# Recognizing a Surface-Adhesin E Family Protein: A Minibinder Studied Edit by Edit

The target is a surface-adhesin E family protein from *Pseudomonas*; the sequence shown may be only one of its domains. The binder is a 70-residue minibinder. Each design below made its edits on the best design so far and was compared with it.

Nothing here was measured: a computational model predicted each interface and scored it, and the binding changes come from those scores. Whether any of these designs really binds is unknown.

Target sequence: MSTKGAIRTDAGRYEVWFKIDSPLPPICRGNAFARSPADSVICESEKRSKTESSLSYYEINCARGTSRITQSIDYNFEGEVITQSDNESAKWTRPYPDSIGEGLNRLFCEKRD

Starting binder sequence: MSASDELYEFIKRLLESLGINVENIVRVRFTPDGSSILVYFENSDGSRRYVELDLNMTPKEIKKAFDKYQ

Structure prediction before any mutation:
Amino acid sequence: MSTKGAIRTDAGRYEVWFKIDSPLPPICRGNAFARSPADSVICESEKRSKTESSLSYYEINCARGTSRITQSIDYNFEGEVITQSDNESAKWTRPYPDSIGEGLNRLFCEKRD
Amino acid sequence: MSASDELYEFIKRLLESLGINVENIVRVRFTPDGSSILVYFENSDGSRRYVELDLNMTPKEIKKAFDKYQ
């Protein structure tokens, strides 16, 4: 699992980084000494090209019931950024009733009182 | 408990409530534009597959999405 911080604002908003990790690529699992030289090359290539962790900056406006993501960063297994997006103008959206998004908003907004 | 842990547990509980096997879930993430959640499963051979859940999906639509992947 990953680490991150959650920041609650005075405007009834939550701002939180989601960090989500992935296990090693399948070719990299197991005993490295038993791995063929060709598979070791593939493993090292995949460690650079595949995402190990993703961070998303989630903003929730609890008063309005809306949310958005304004930043997303993917890191590979070598700690390098391989993709990154930043959209400070991302549209605020209100999830449909009885949807996944509505459930998520409730999850974080009902923790405040 | 971190927000990432809460997202993971929320998705697991939601899928369990729909009768979907969650034992092989290895990753849950947002798409970069924030419109969907990707749920990654690990097959017994170590390979991965994923199901994309649009945030506006209802429980019925979620279950239908998983029927494709059996």

## The site

The target's site joins a greasy helical surface (I100, G101, G103, L104, L107, F108) to strands carrying both hydrophobic residues (V16, F18, I20, Y58, I69) and polar or charged ones (S22, S54, S72, D74). Loop residues Y96 and S99 and the charged K111 lie at its margins.

In the starting design, the binder's first helix placed L7 and F10 on the target's helical surface, while E6 formed a salt bridge with K111. On the binder's first strand, F30 sat among F18, S56, Y58, I69 and L104, R27 hydrogen-bonded to S22 and S54, and R29 paired with D74. The loop from L55 to M57 met Y96, S99, I100 and G101, largely through backbone hydrogen bonds.

## P32E, P59L and I62V

This design changed loop residue P32 and two residues of the binder's second helix, P59 and I62. Together the edits were predicted to be deleterious, and the best design so far stayed as it was. P32 had lightly touched the target's I69, S72 and S85, P59 had grazed D98, and I62 had packed on I100. The new pose was too uncertain to read. One possible factor is the charge that P32E brought near greasy I69, but the three edits cannot be separated.

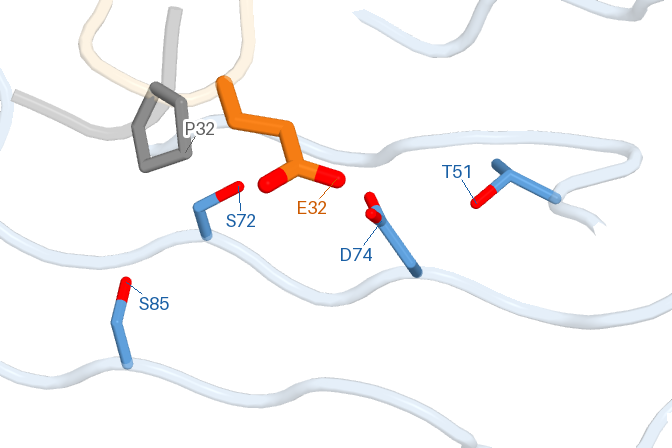
P32E in close-up, with the binder's old side chain in gray, the new one in orange, and the target's T51, S72, D74 and S85 in blue. Each close-up shows one of several predicted models, with close polar atoms joined by dashes; a bond that most other predictions lack is treated as absent in the text.

## M1Q and V28A

Here the edits fell at the binder's first residue and in the middle of its first strand. The prediction was again deleterious, so neither was kept. M1 had made no lasting contact with the target, and V28 had only brushed I20. No reliable new pose emerged. Alanine is smaller than valine and probably offered I20 less surface, though the pair was never split.

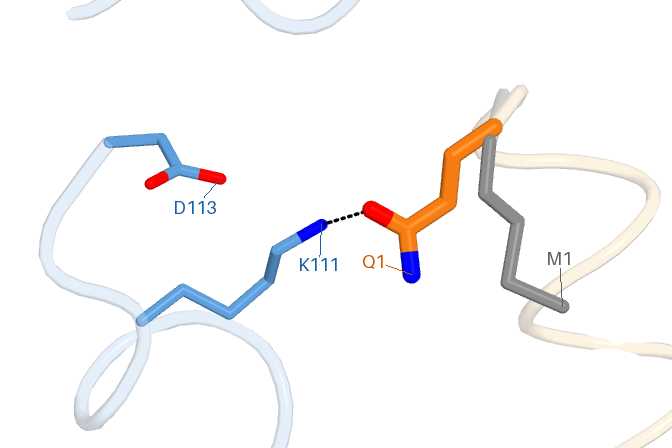
M1Q in close-up, with the target's K111 and D113.

## E6M and R27H

One edit replaced an acid on the binder's first helix, the other an arginine on its first strand. The pair was predicted to be strongly beneficial and became the best design so far. E6 had bridged to K111 and packed on F108; M6 gave up the salt bridge and packed on T3, L107 and F108. R27 had packed on I20, S22 and T51 and hydrogen-bonded to S22 and S54, whereas H27 kept I20 and S22 and hydrogen-bonded to the backbone of D21. Methionine's uncharged side chain likely suits L107 and F108 better, but the gain belongs to the pair.

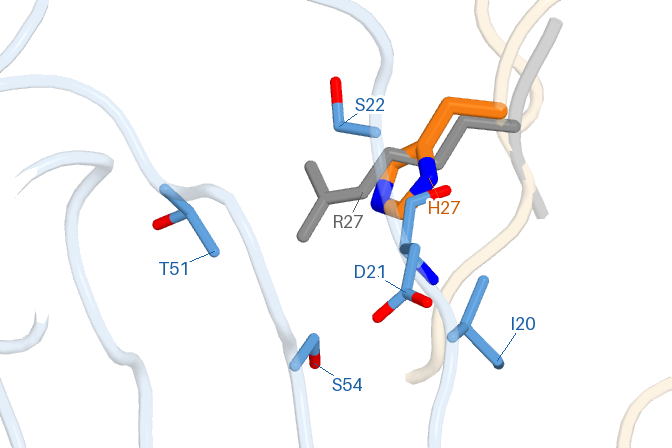
R27H in close-up, with the target's I20, D21, S22, T51 and S54.

## M6L, P32T and N56Y

These edits touched the first helix and two loops of the binder. The combination was predicted to be strongly deleterious and was dropped. M6 had covered T3, L107 and F108, P32 had lightly met I69, S72 and S85, and N56 had packed on Y96 while its side chain hydrogen-bonded to that residue's backbone. The new contacts could not be read with confidence. Losing asparagine's amide may have cost the bond at Y96, but any of the three edits could have contributed.

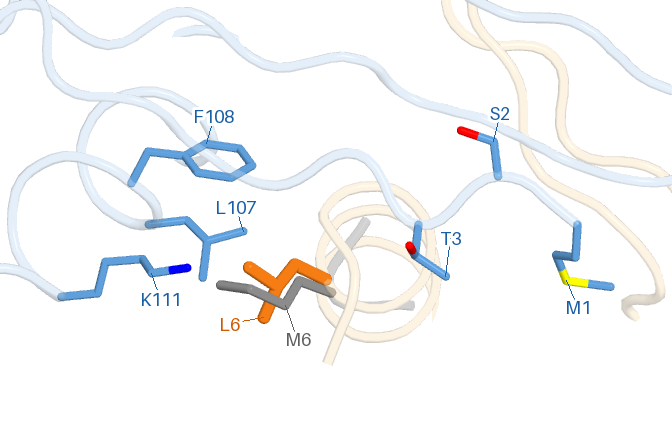
M6L in close-up, with the target's M1, S2, T3, L107, F108 and K111.

## H27Y and G34F

Two aromatic residues were introduced, one on the binder's first strand and one in the loop after it. Their joint effect was predicted to be strongly deleterious, leaving the best design so far in place. Y27 packed on I20, D21 and S22 but lost H27's hydrogen bond to the backbone of D21. F34 packed on Y58 and I69, where G34 had barely reached I69. Meanwhile the binder's F30 lost its packing on Y58, and its R29 lost a hydrogen bond to S54. The bulky F34 may have competed with F30 for Y58.

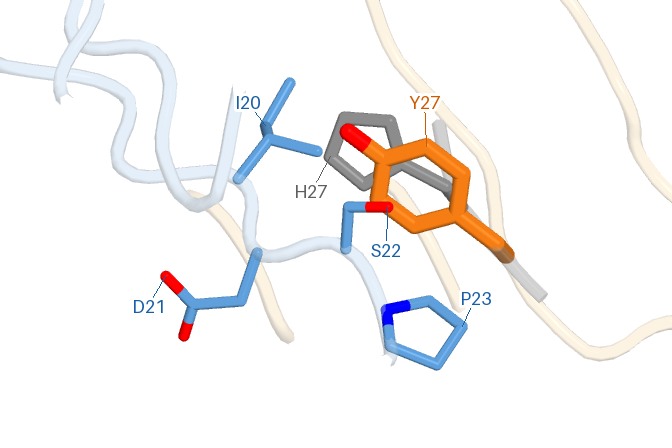
H27Y in close-up, with the target's I20, D21, S22 and P23.

## F10A and L14Y

Both edits lay on the face of the binder's first helix that meets the target. The design was predicted to be strongly deleterious, and F10 and L14 were retained. F10 had packed on G103, L104 and L107, and L14 had lightly touched I100. The altered interface had no dependable pose. Alanine is far smaller than phenylalanine, so it probably left much of that greasy surface uncovered; the share due to L14Y is unknown.

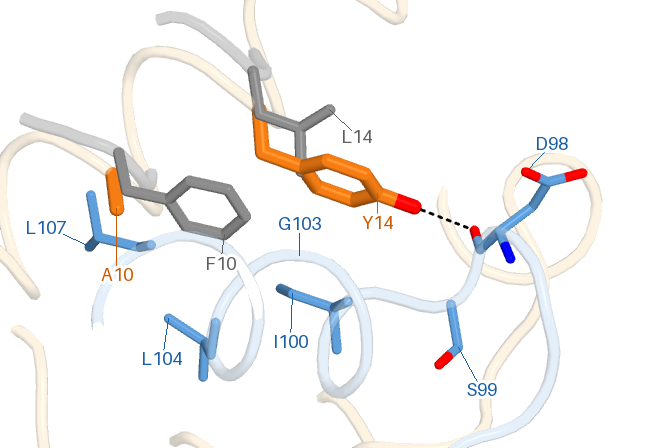
F10A and L14Y in close-up, with the target's D98, S99, I100, G103, L104 and L107.

## L7Q, P32Y and D54Y

The edits were spread over the binder's first helix, a loop and its third strand. As a set they were predicted to be strongly deleterious and went no further. L7 had packed on F18 and L104, P32 had made light contact with I69, S72 and S85, and D54 had skimmed I100. The model gave no trustworthy view of the replacements. Glutamine's polar side chain is likely a poor match for F18 and L104, though this set does not isolate it.

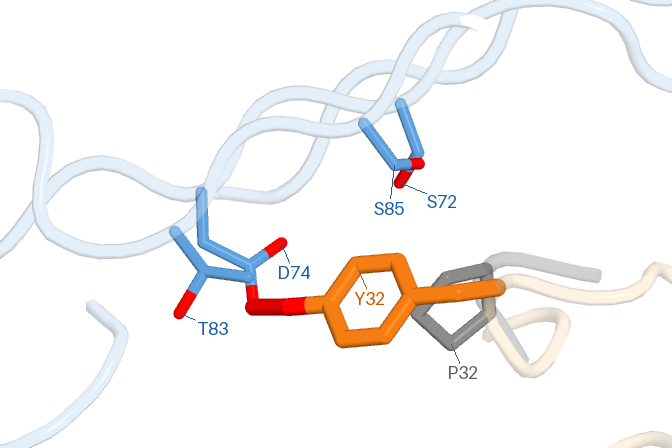
P32Y in close-up, with the target's S72, D74, T83 and S85.

## M1Q and I62V

This design changed the binder's first residue and a second-helix residue facing I100. The pair was predicted to be beneficial and was carried forward. Q1 still only grazed T3 and K4, having lost M1's light touch on S2, and V62 packed on I100 as I62 had. Elsewhere, the binder's L14 gained packing on I100, while R29 lost a hydrogen bond to S54 and L55 lost a backbone pairing with I100. These mixed changes do not clearly explain the gain. Each edit had also appeared earlier in a less favorable combination.

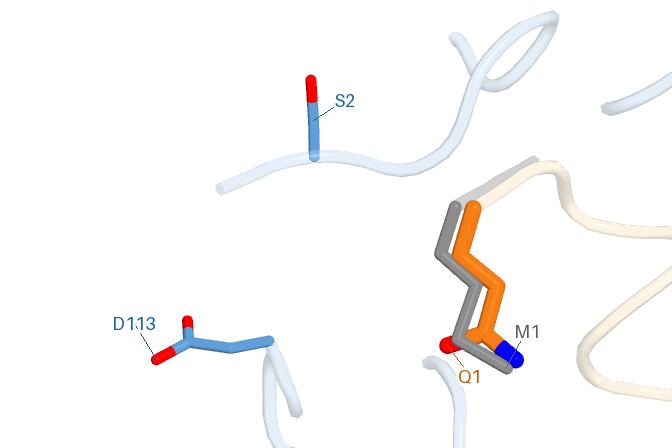
M1Q in close-up, with the target's S2 and D113.

## S2Y, A3G and G34D

Two edits sat at the start of the binder and one in the loop after its first strand. The trio was predicted to be strongly deleterious, so the best design so far did not change. Y2 packed on T3 instead of K4. A3 had packed on F18 and F108, but G3 only skimmed G5, V16, W17 and F18. D34 packed on I69, and the binder's L55 lost its packing on I100. Glycine has no side chain to offer the two phenylalanines, a plausible part of the loss.

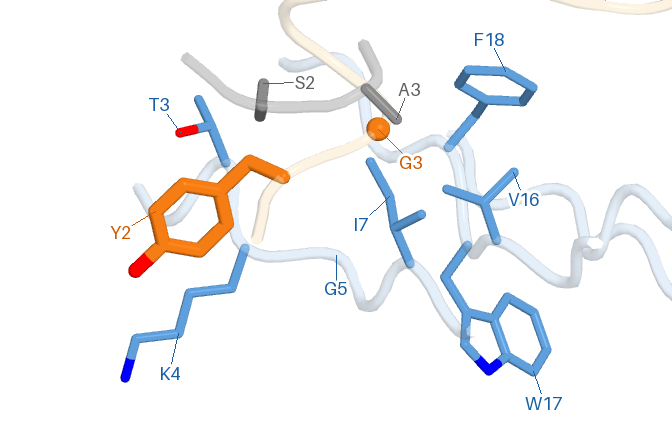
A3G and S2Y in close-up, with the target's T3, K4, G5, I7, V16, W17 and F18.

## D54G

A single edit removed the acidic side chain of D54, on the binder's third strand. It was predicted to be neutral and was not adopted. Both D54 and G54 touched I100 only lightly, so this side chain probably contributes little to the interface.

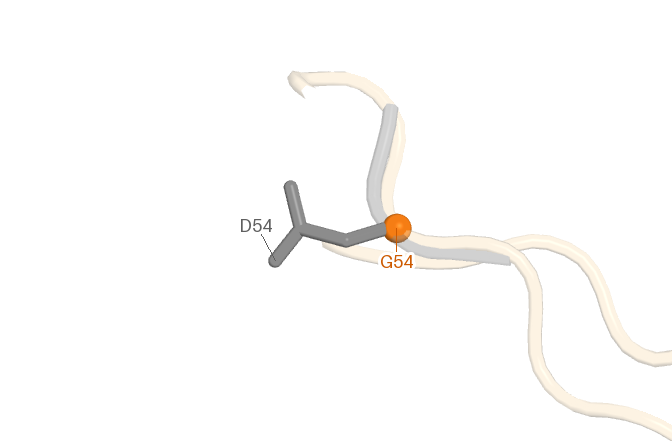
D54G in close-up, with no target residue near enough to be drawn.

## R29K

This lone edit exchanged one positively charged residue for another on the binder's first strand. It was predicted to be beneficial, and K29 entered the best design so far. R29 had packed on S54, hydrogen-bonded to S72 and formed a salt bridge with D74; K29 kept only the salt bridge. The start of the binder also shifted: Q1 packed on the target's I7, A3 moved from F18 and F108 to K19, and S4 hydrogen-bonded to the backbone of K4 instead of K19. Lysine preserves the charge that D74 calls for, but the contacts do not show why it outdid arginine.

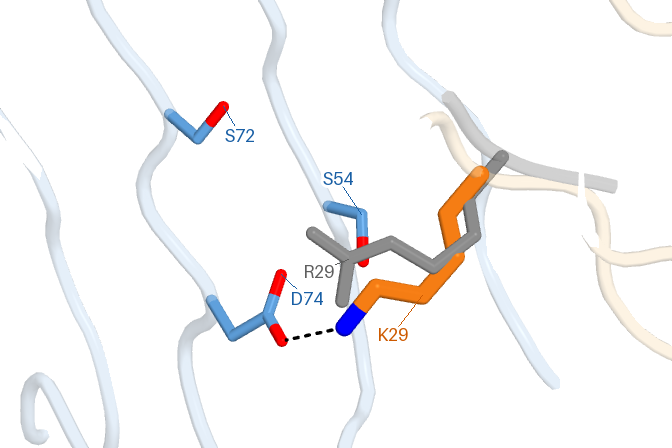
R29K in close-up, with the target's S54, S72 and D74.

## F10Q, E42D and P59L

These edits involved the binder's first helix, second strand and second helix. The prediction for the group was strongly deleterious, and all three were abandoned. F10 had packed on M1, I100, G103, L104 and L107, E42 had formed a salt bridge with the target's R29, and P59 had lightly touched D98 and I100. The new arrangement could not be resolved reliably. Polar glutamine probably suits F10's greasy surroundings badly, but the other edits may also have mattered.

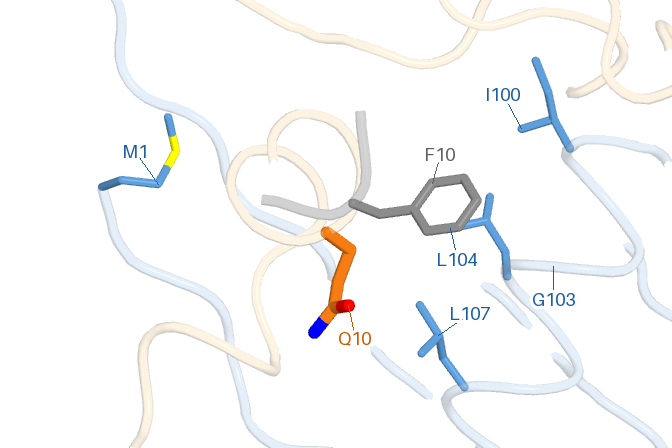
F10Q in close-up, with the target's M1, I100, G103, L104 and L107.

## M57F

One loop residue of the binder was changed, from methionine to a bulkier aromatic. By itself the edit was predicted to be deleterious, so M57 remained. The backbone pairing with I100 survived. At the binder's start, A3 returned to F18 and S4 to the backbone of K19, L7 gained packing on L104, and Q1 lost I7. Nothing in these contacts accounts for the loss.

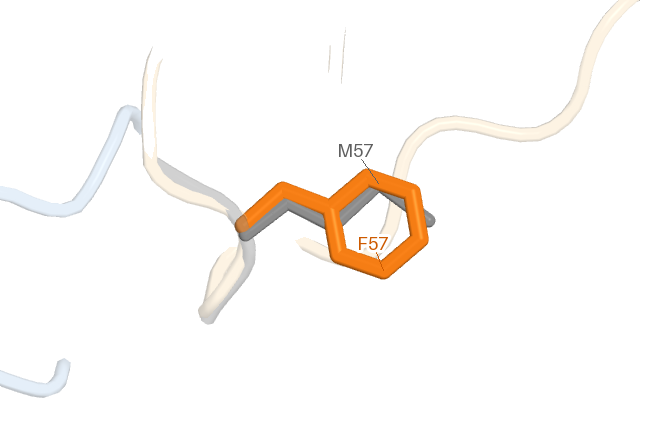
M57F in close-up, with no target residue near enough to be drawn.

## R13L

This edit replaced a charged residue on the binder's first helix with a greasy one. It was predicted to be neutral, and R13 stayed. Both R13 and L13 packed on the target's M1, which suggests that the contact does not depend on the charge.

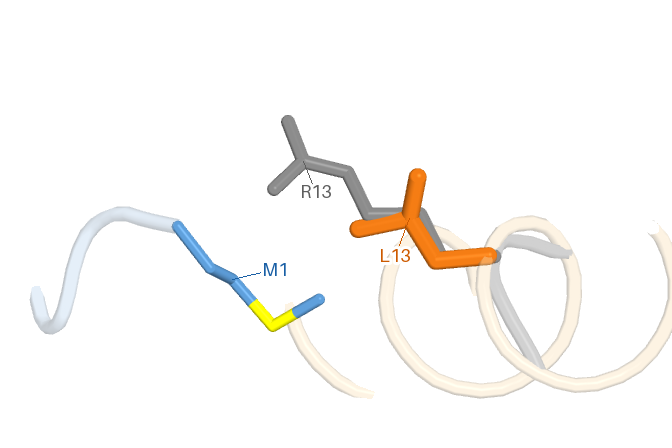
R13L in close-up, with the target's M1.

## V26I, P32H and N56I

The edits covered the binder's first strand and two of its loops. Together they were predicted to be strongly deleterious and were discarded. I26 kept V26's packing on P23. H32 gained packing on S72 and S85 and hydrogen bonds to both, where P32 had only touched them. I56 still packed on Y96 but lost N56's hydrogen bond to its backbone. Isoleucine's side chain cannot form that bond, which may have outweighed the new contacts at H32, although the set leaves this open.

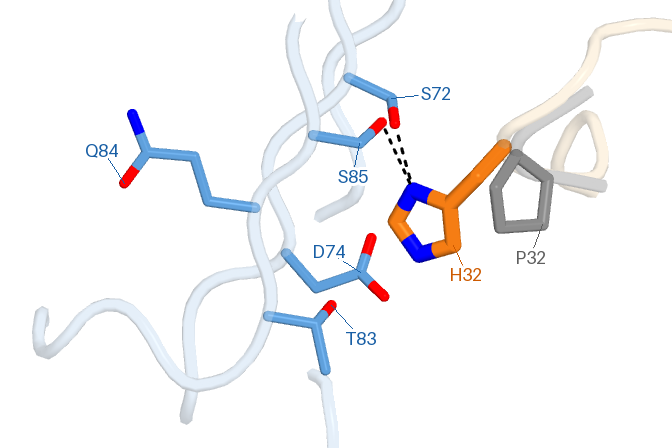
P32H in close-up, with the target's S72, D74, T83, Q84 and S85.

## R13E and V26L

Here a charge was reversed on the binder's first helix and a valine was enlarged on its first strand. The pair was predicted to be deleterious, and neither edit was kept. E13 lost R13's packing on M1, and L26 lost V26's packing on P23. A3 gained V16 and F108, and S4 returned to the backbone of K19. The two lost contacts may have outweighed those gains, but the edits cannot be told apart.

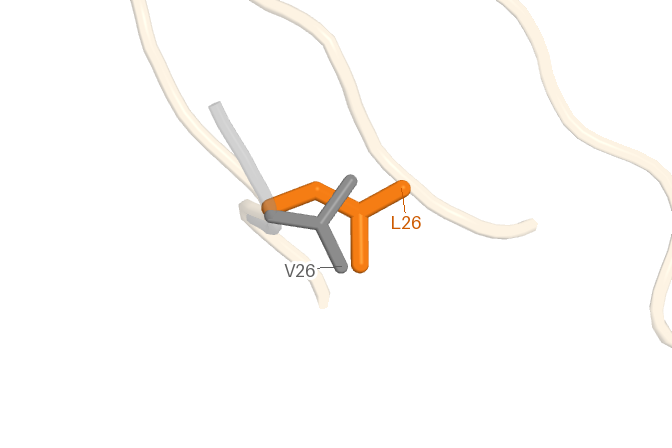
V26L in close-up, with the old binder laid onto the new pose and no target residue near enough to be drawn.

## F10Y, V28I and V62A

This design edited the binder's first helix, first strand and second helix. The combination was predicted to be beneficial and replaced the best design so far. Y10 kept F10's packing on G103, L104 and L107, gave up M1 and I100, and gained hydrogen bonds to the backbone of I100 and L104. I28 packed on I20 as V28 had, while A62 barely met I100. A3 returned to F18 and F108, and S4 to the backbone of K19. Tyrosine adds a polar hydroxyl to an aromatic ring, a likely advantage here, but the gain belongs to all three edits.

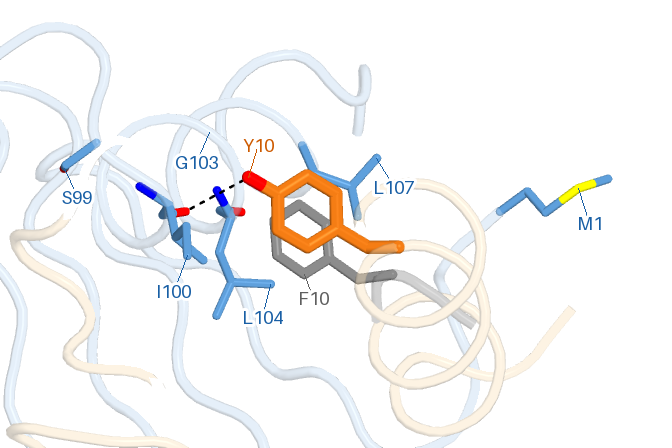
F10Y in close-up, with the target's M1, S99, I100, G103, L104 and L107.

## L55F

A single edit enlarged a leucine in the binder's loop before its second helix. It was predicted to be deleterious, and L55 was kept. L55 had packed on I100 and G101; F55 packed on Y58, G101 and L104, with its backbone bonds to S99 and G101 intact. The binder's L53 gained I100, but M6 lost K111 and Y10 lost its hydrogen bond to the backbone of L104. The larger ring may have disturbed these neighbors.

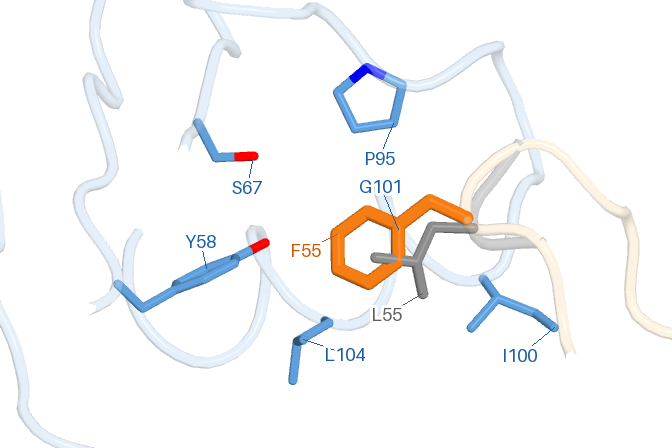
L55F in close-up, with the target's Y58, S67, P95, I100, G101 and L104.

## The final design

The overall best was the design that introduced F10Y, V28I and V62A. Relative to the start it carried M1Q, E6M, F10Y, R27H, V28I, R29K and I62A, and it was predicted to be strongly beneficial.

Final binder sequence: QSASDMLYEYIKRLLESLGINVENIVHIKFTPDGSSILVYFENSDGSRRYVELDLNMTPKEAKKAFDKYQ

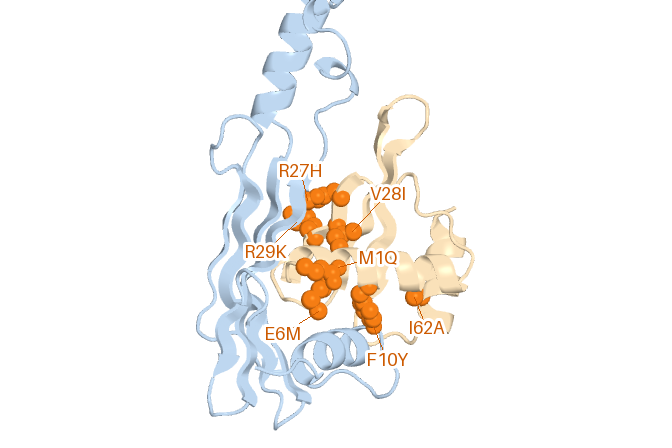
The whole final complex, with the target in pale blue, the binder in pale orange, and side chains that differ from the start as orange spheres.

## What this target wants from a binder

The predictions favor a greasy first helix against F18, L104, L107 and F108. Leucine at position 7 and methionine at position 6 fit that surface, and position 10 appears to want an aromatic: alanine and glutamine appeared in losing sets, tyrosine in a winning one. Position 3 favors a small side chain, with glycine perhaps too little.

On the first strand, F30 filled the pocket-like cluster of F18, Y58, I69 and L104, though it was never varied. Position 29 calls for a positive charge facing D74, and lysine was favored over arginine in a direct test. Histidine at 27 is supported only as part of a pair.

In the loop, the clearest evidence favors leucine at 55 and methionine at 57, since phenylalanine alone was unfavorable at each. Asparagine at 56 offers both packing and a hydrogen bond at Y96; tyrosine and isoleucine there appeared only in losing sets.

The predictions advise caution with bulk or charge at G34, with any of the four replacements tried at P32, and with leucine at P59, although none of these was tested alone. Positions 13 and 54 seem more forgiving, as R13L and D54G were neutral. Above all, a new contact is not a gain in itself: H32 and F55 both made some, in designs predicted to be worse.